User: The target is a hemerythrin domain-containing protein from Sporosarcina thermotolerans: MFKEENNAFQFALNHNNHLLTSFESDPTQLQNTELVDQVKNHLFRLGEFHNHYHRKEKLFFPILERYGHVVPTRAVWERDDQIRVLYQGLKGQVAQLPDVIFSRVRKKYDAFEQEFKEMILYEEEIILPILEKYLAKKIG

The starting nanobody, numbered sequentially along its chain: QVQLQESGGGLVQPGGSLRLSCAASGTTFNLLLMGWYRQAPGKERELVASISSSGWKTYAESVEGRFTISRDNVKNTLYLQMNSLKPEDTAMYYCRDNSNKSWGQGTQVTVSS

Computed backbone of the complex, before any changes:
Amino acid sequence: MFKEENNAFQFALNHNNHLLTSFESDPTQLQNTELVDQVKNHLFRLGEFHNHYHRKEKLFFPILERYGHVVPTRAVWERDDQIRVLYQGLKGQVAQLPDVIFSRVRKKYDAFEQEFKEMILYEEEIILPILEKYLAKKIG
Amino acid sequence: QVQLQESGGGLVQPGGSLRLSCAASGTTFNLLLMGWYRQAPGKERELVASISSSGWKTYAESVEGRFTISRDNVKNTLYLQMNSLKPEDTAMYYCRDNSNKSWGQGTQVTVSS
Repeated sequence: MFKEENNAFQFALNHNNHLLTSFESDPTQLQNTELVDQVKNHLFRLGEFHNHYHRKEKLFFPILERYGHVVPTRAVWERDDQIRVLYQGLKGQVAQLPDVIFSRVRKKYDAFEQEFKEMILYEEEIILPILEKYLAKKIG
Repeated sequence: QVQLQESGGGLVQPGGSLRLSCAASGTTFNLLLMGWYRQAPGKERELVASISSSGWKTYAESVEGRFTISRDNVKNTLYLQMNSLKPEDTAMYYCRDNSNKSWGQGTQVTVSS
């Protein structure tokens, strides 16, 4: 479930990166309302990450805080909040397409994508293995 | 194929310091999520610290304020500066490339009077 959500986020990120790159190569594509709407729609689907992060913070952090104290949940929560801010800034710029400076949209997208992908990797390679280890001990 | 080689372990008195190094080869080091883990006798391997490609660092509560993770992307080397060492820090320390799920061989740290 959590990994399946991350796969869907990666799909939406890859599609938006493709479209933004095509706008860089051919700025006349910004006048194509269907392509601009695709960027907006994929970004909207990415907004499901708010629920994904909320579940991490509400359900996973109490377990992590109880056992081992090796994941600093306050620092991870602060990072989640930074990513939320990046998303809102990106969403605000994308909402103004095509009537906004495209290089600003590209810059905000790249910043969000970098932090978002790093958190996916942290979730899958650090948080989830620790949770699985704890749950195996508790159940077994 | 990523290869990781730890060094810098040894015997040290309580309150002392050590600096661990992990040389990485066979990959694009600057893109990796790297971590230090440790395993004490009779215990499970546990995360000590991590550092992302962008430099975001996390620490286990037991080492925060005493240990510092860092990376040198020119030398493709991960570091762990360990200060104010305690007997509880005695363990085999492992470097891990979390991006490719690769482990080093480990370096022993022993804190004893």

Expert: All structures and binding outcomes here come from prediction, not measurement.

User: What does S50→N/N98→F do? Binder S50 in CDR2 grazes target Y122 and I126, while N98 in CDR3 grazes E125 and I126.

Expert: The pair is computed to be unfavorable, so the starting design remains the current lead. Both new side chains pack against those same neighbors, but binder S52 and S54 lose hydrogen bonds to target E118. The added bulk may shift CDR2, though neither substitution is isolated.

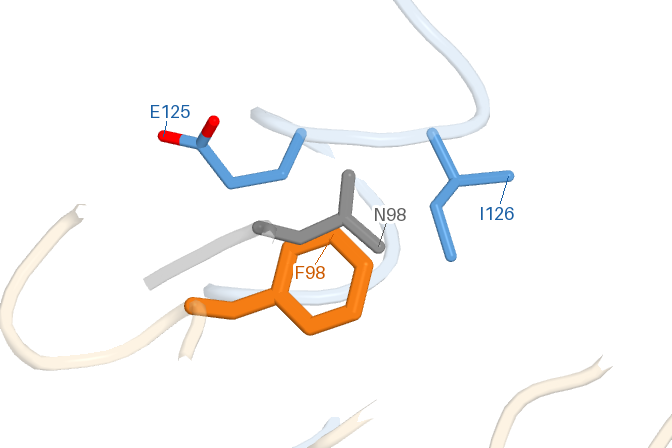
N98→F beside target E125 and I126, with the old side chain gray, the new one orange and target residues blue. In every panel, a dashed line is a polar contact in that particular model; a bond that most other predictions lack is treated as absent in the text.

User: And S99→G, where the CDR3 serine only brushes target L121?

Expert: This is computed to be favorable and becomes the current lead. Glycine makes little contact itself, but binder L32 now packs against target E118 and L121, and the L33 backbone bonds to E118, while S52 and S54 lose bonds there. Glycine's flexibility may let the loops settle differently.

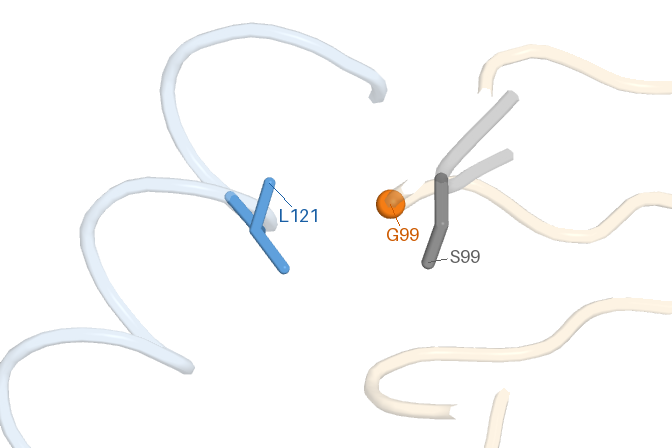
S99→G near target L121.

User: What about L32→I/G99→T? Binder L32 in CDR1 rests on target E118 and L121, and G99 skims L121.

Expert: That variant is computed to be strongly unfavorable. I32 has no stable contact, T99 still only skims L121, and binder L33 loses contact with target E118 and Y122. Two beta-branched residues may constrain the loops, but their effects cannot be separated here.

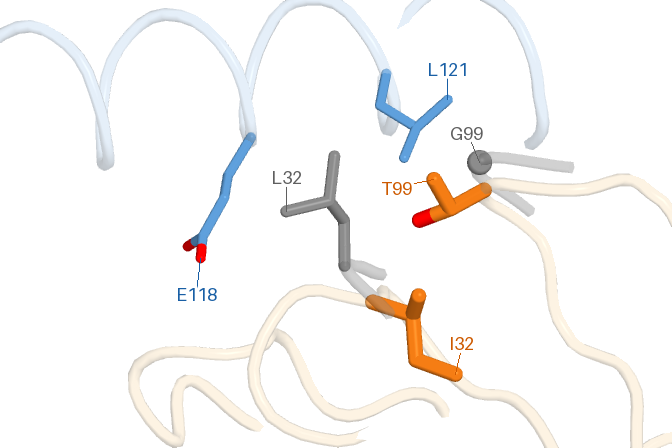
L32→I/G99→T with target E118 and L121.

User: How does L33→H/S54→G fare? Binder L33 lies against target L121 and Y122, with a backbone bond to E118. S54 hydrogen-bonds to target R79 and E115.

Expert: It is computed to be highly unfavorable. No reliable binding arrangement emerges, so new contacts are unknown. Losing both a hydrophobic side chain and a bonding hydroxyl is a plausible cause.

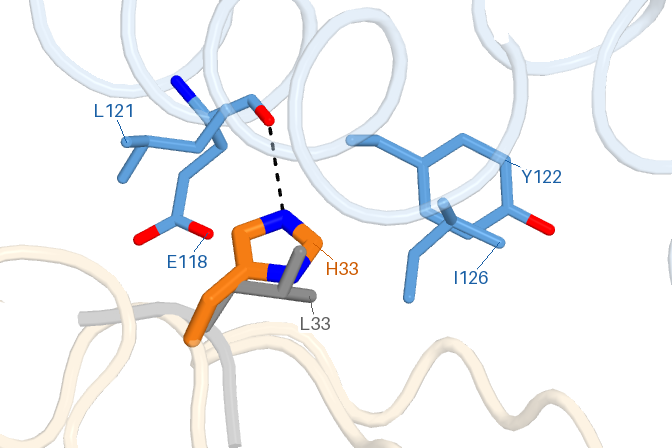
L33→H with target E118, L121, Y122 and I126.

User: What happens with W56→Q? This CDR2 tryptophan sits against target V76, R79, M119 and Y122.

Expert: Alone, it is computed to be very unfavorable. Glutamine retains only R79, and new hydrogen bonds elsewhere do not compensate. This largely hydrophobic patch probably needs a broad ring to cover it.

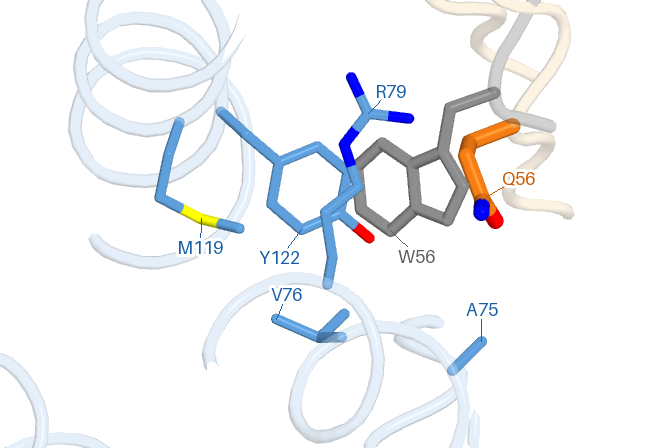
W56→Q among target A75, V76, R79, M119 and Y122.

User: And L32→N, replacing the leucine against target E118 and L121?

Expert: The change is computed to be about neutral, and the current lead stays. Asparagine keeps the L121 contact, while hydrogen bonds to E118 redistribute, with binder S52 and S54 gaining and L33 and S53 losing. Leucine seems dispensable here.

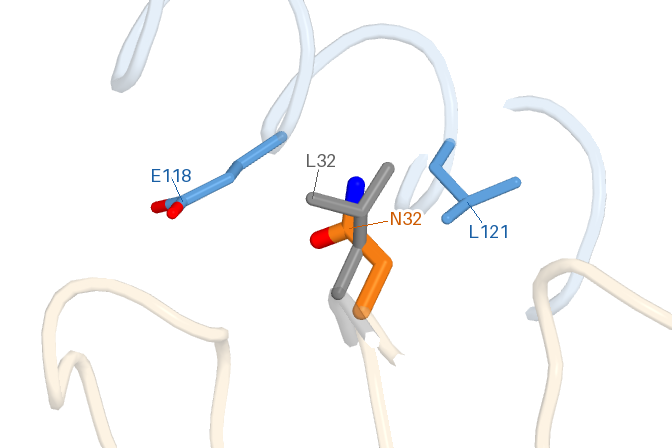
L32→N beside target E118 and L121.

User: What about S53→E/N98→H? Binder S53 in CDR2 hydrogen-bonds to target Q114 and E118, and N98 leans on E125.

Expert: Together they are computed to be favorable, and join G99 in the current lead. H98 packs against target L121, E125 and I126 and hydrogen-bonds to E125. E53 keeps the Q114 bond and a backbone bond to E118, despite that residue's like charge, and binder S52 and S54 regain bonds to E118. Wider coverage by histidine could help, but neither substitution can claim the gain alone.

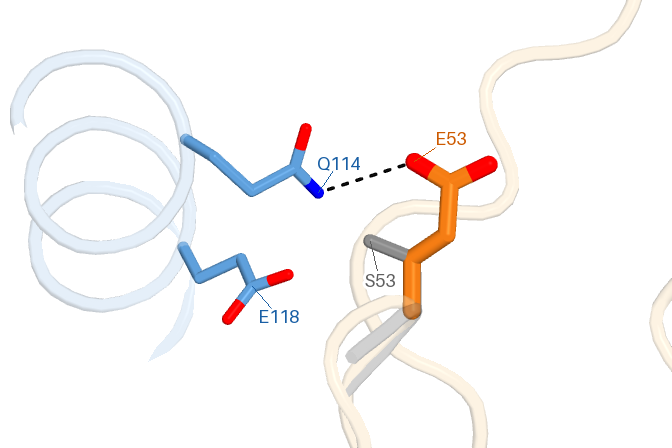
S53→E with target Q114 and E118.

User: How about W56→F, at the binder's contact with target V76, R79, M119 and Y122?

Expert: Phenylalanine is computed to be unfavorable. It keeps V76, R79 and Y122 and adds A75, but loses M119. The smaller ring probably cannot span the patch as tryptophan does.

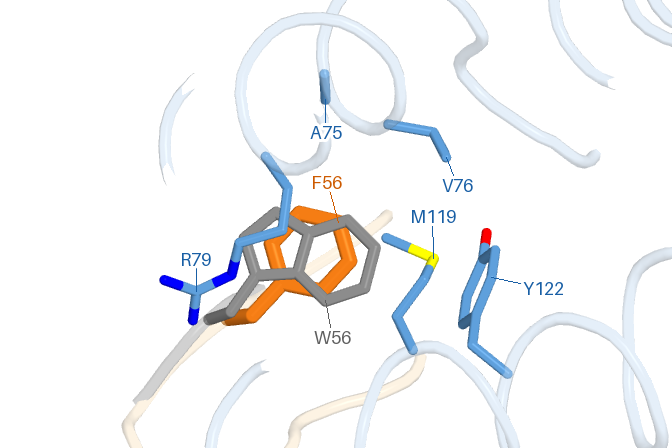
W56→F among target A75, V76, R79, M119 and Y122.

User: And H98→F/G99→S? Binder H98 covers target L121, E125 and I126 and bonds to E125, while G99 hardly reaches L121.

Expert: This pair is computed to be roughly neutral and is not kept. F98 covers the same residues without the hydrogen bond, and S99 remains peripheral. Ring packing may matter more than that bond, and glycine's earlier benefit may depend on context.

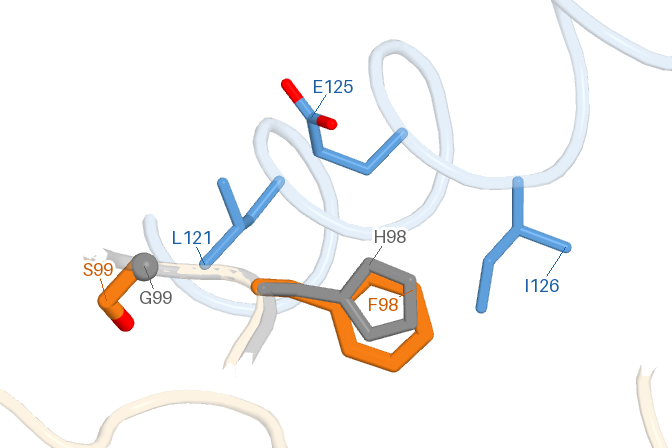
H98→F/G99→S with target L121, E125 and I126.

User: What does L32→H/W56→Y do? Binder L32 now touches target E118, and W56 covers V76, R79, M119 and Y122.

Expert: It is computed to be strongly unfavorable. H32 only grazes target L121, Y56 contacts just A75 and R79, and binder E53 loses its hydrogen bonds. Losing tryptophan's coverage fits the other results at 56, although H32 may contribute.

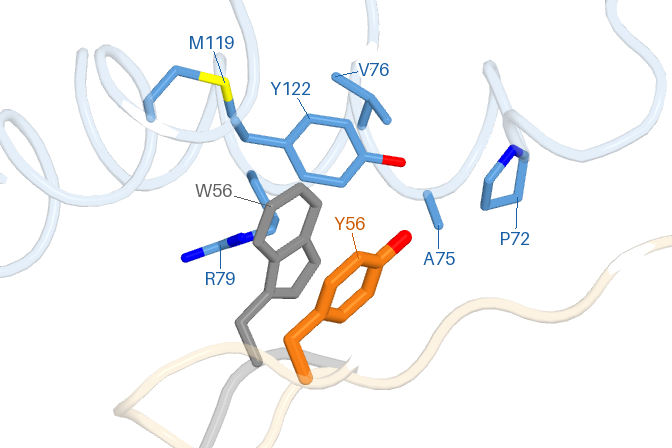
W56→Y with target P72, A75, V76, R79, M119 and Y122.

User: What about S52→R? This CDR2 serine sits against target E118 and hydrogen-bonds to it.

Expert: Arginine is computed to be very unfavorable. It packs against target E118, M119 and Y122, but loses the hydrogen bond and brings positive charge near R79. Binder W56 also loses M119. Crowding and repulsion are likely causes.

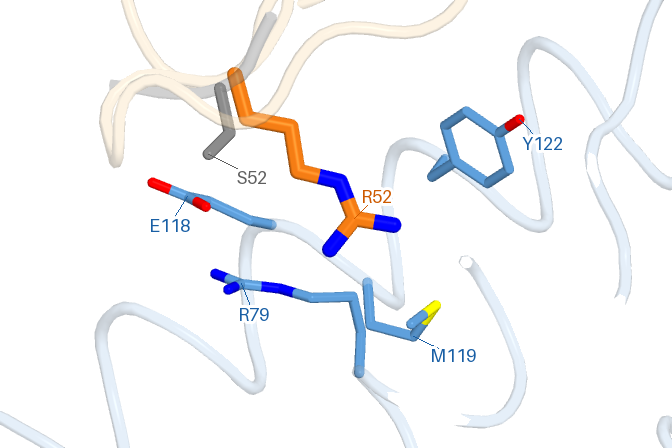
S52→R among target R79, E118, M119 and Y122.

User: And S52→L/S54→Y? Both binder serines hydrogen-bond to target E118, and S54 also bonds to R79.

Expert: The combination is computed to be highly unfavorable. L52 packs against E118 and Y54 against Q114 and E118, but of the serines' bonds only the backbone one at 54 survives. These charged target residues seem to prefer small hydroxyl partners, though the two effects are not separated.

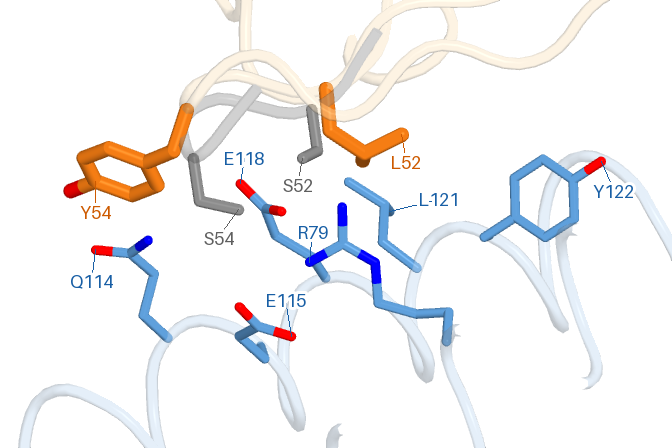
S52→L/S54→Y with target R79, Q114, E115, E118, L121 and Y122.

User: How does K101→H fare, given this CDR3 lysine's salt bridge to target E125?

Expert: It is computed to be about neutral, leaving the current lead in place. H101 hydrogen-bonds to E125, while binder H98 stops doing so. Binder R96 also pairs with E125, which may make the lysine's charge expendable.

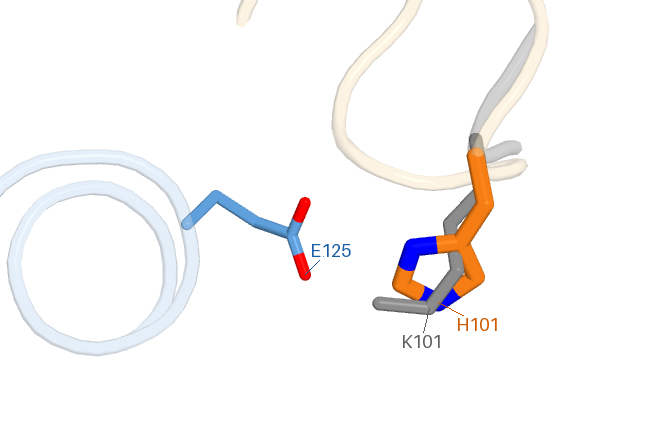
K101→H beside target E125.

User: What about L32→I/E53→K? Binder L32 touches target E118, while E53 bonds to Q114 and, through its backbone, to the like-charged E118.

Expert: The variant is computed to be essentially neutral and is not adopted. I32 packs against E118 and L121, and K53 keeps only the backbone bond. Charge at 53 seems to matter little. Isoleucine's tolerance here also hints that T99, or the pairing, caused the earlier loss with L32→I/G99→T.

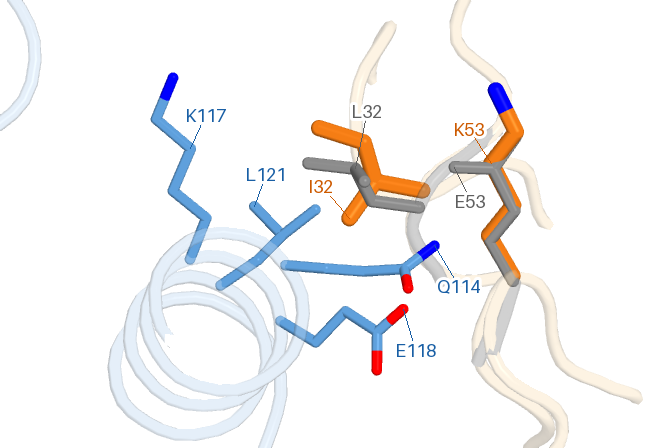
L32→I/E53→K with target Q114, K117, E118 and L121.

User: And R96→K, where the CDR3 arginine forms a salt bridge with target E125?

Expert: This too is computed to be about neutral, so arginine stays. Lysine preserves the salt bridge, suggesting that either positive side chain serves.

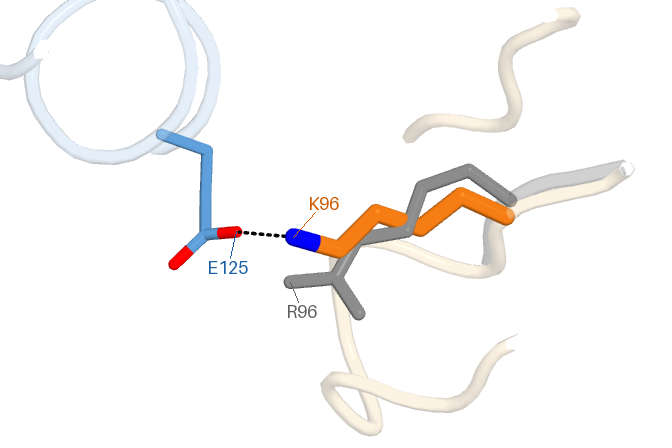
R96→K beside target E125.

User: Which design is best overall, and what does this target want?

Expert: The best carries S53→E/N98→H/S99→G and is computed to be far more favorable than the start, with a confidently predicted interface: QVQLQESGGGLVQPGGSLRLSCAASGTTFNLLLMGWYRQAPGKERELVASISESGWKTYAESVEGRFTISRDNVKNTLYLQMNSLKPEDTAMYYCRDHGNKSWGQGTQVTVSS

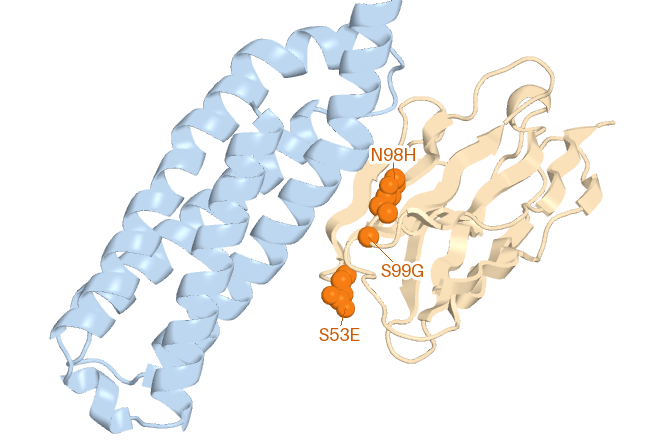
The final complex, with the target pale blue, the binder pale orange and side chains that differ from the start as orange spheres.

The predictions favor tryptophan at binder 56, spanning target V76, R79, M119 and Y122, and small hydrogen-bonding serines at 52 and 54, facing E118 and R79. They are consistent with keeping hydrophobic L33 against target L121 and Y122, although it is never changed alone.

In CDR3, the favored arrangement has a ring at 98 over target L121, E125 and I126, a positive residue at 96 beside E125, and glycine or, in some contexts, serine at 99. Binder positions 32, 53 and 101 tolerate some variety. Framework contacts, including L47 with target V70, E61 with H69 and E44 with K133, are present but untested by substitution.

The predictions argue against shrinking W56, putting bulk or positive charge at 52, and giving up the hydrogen bonds of S52 and S54 for extra packing.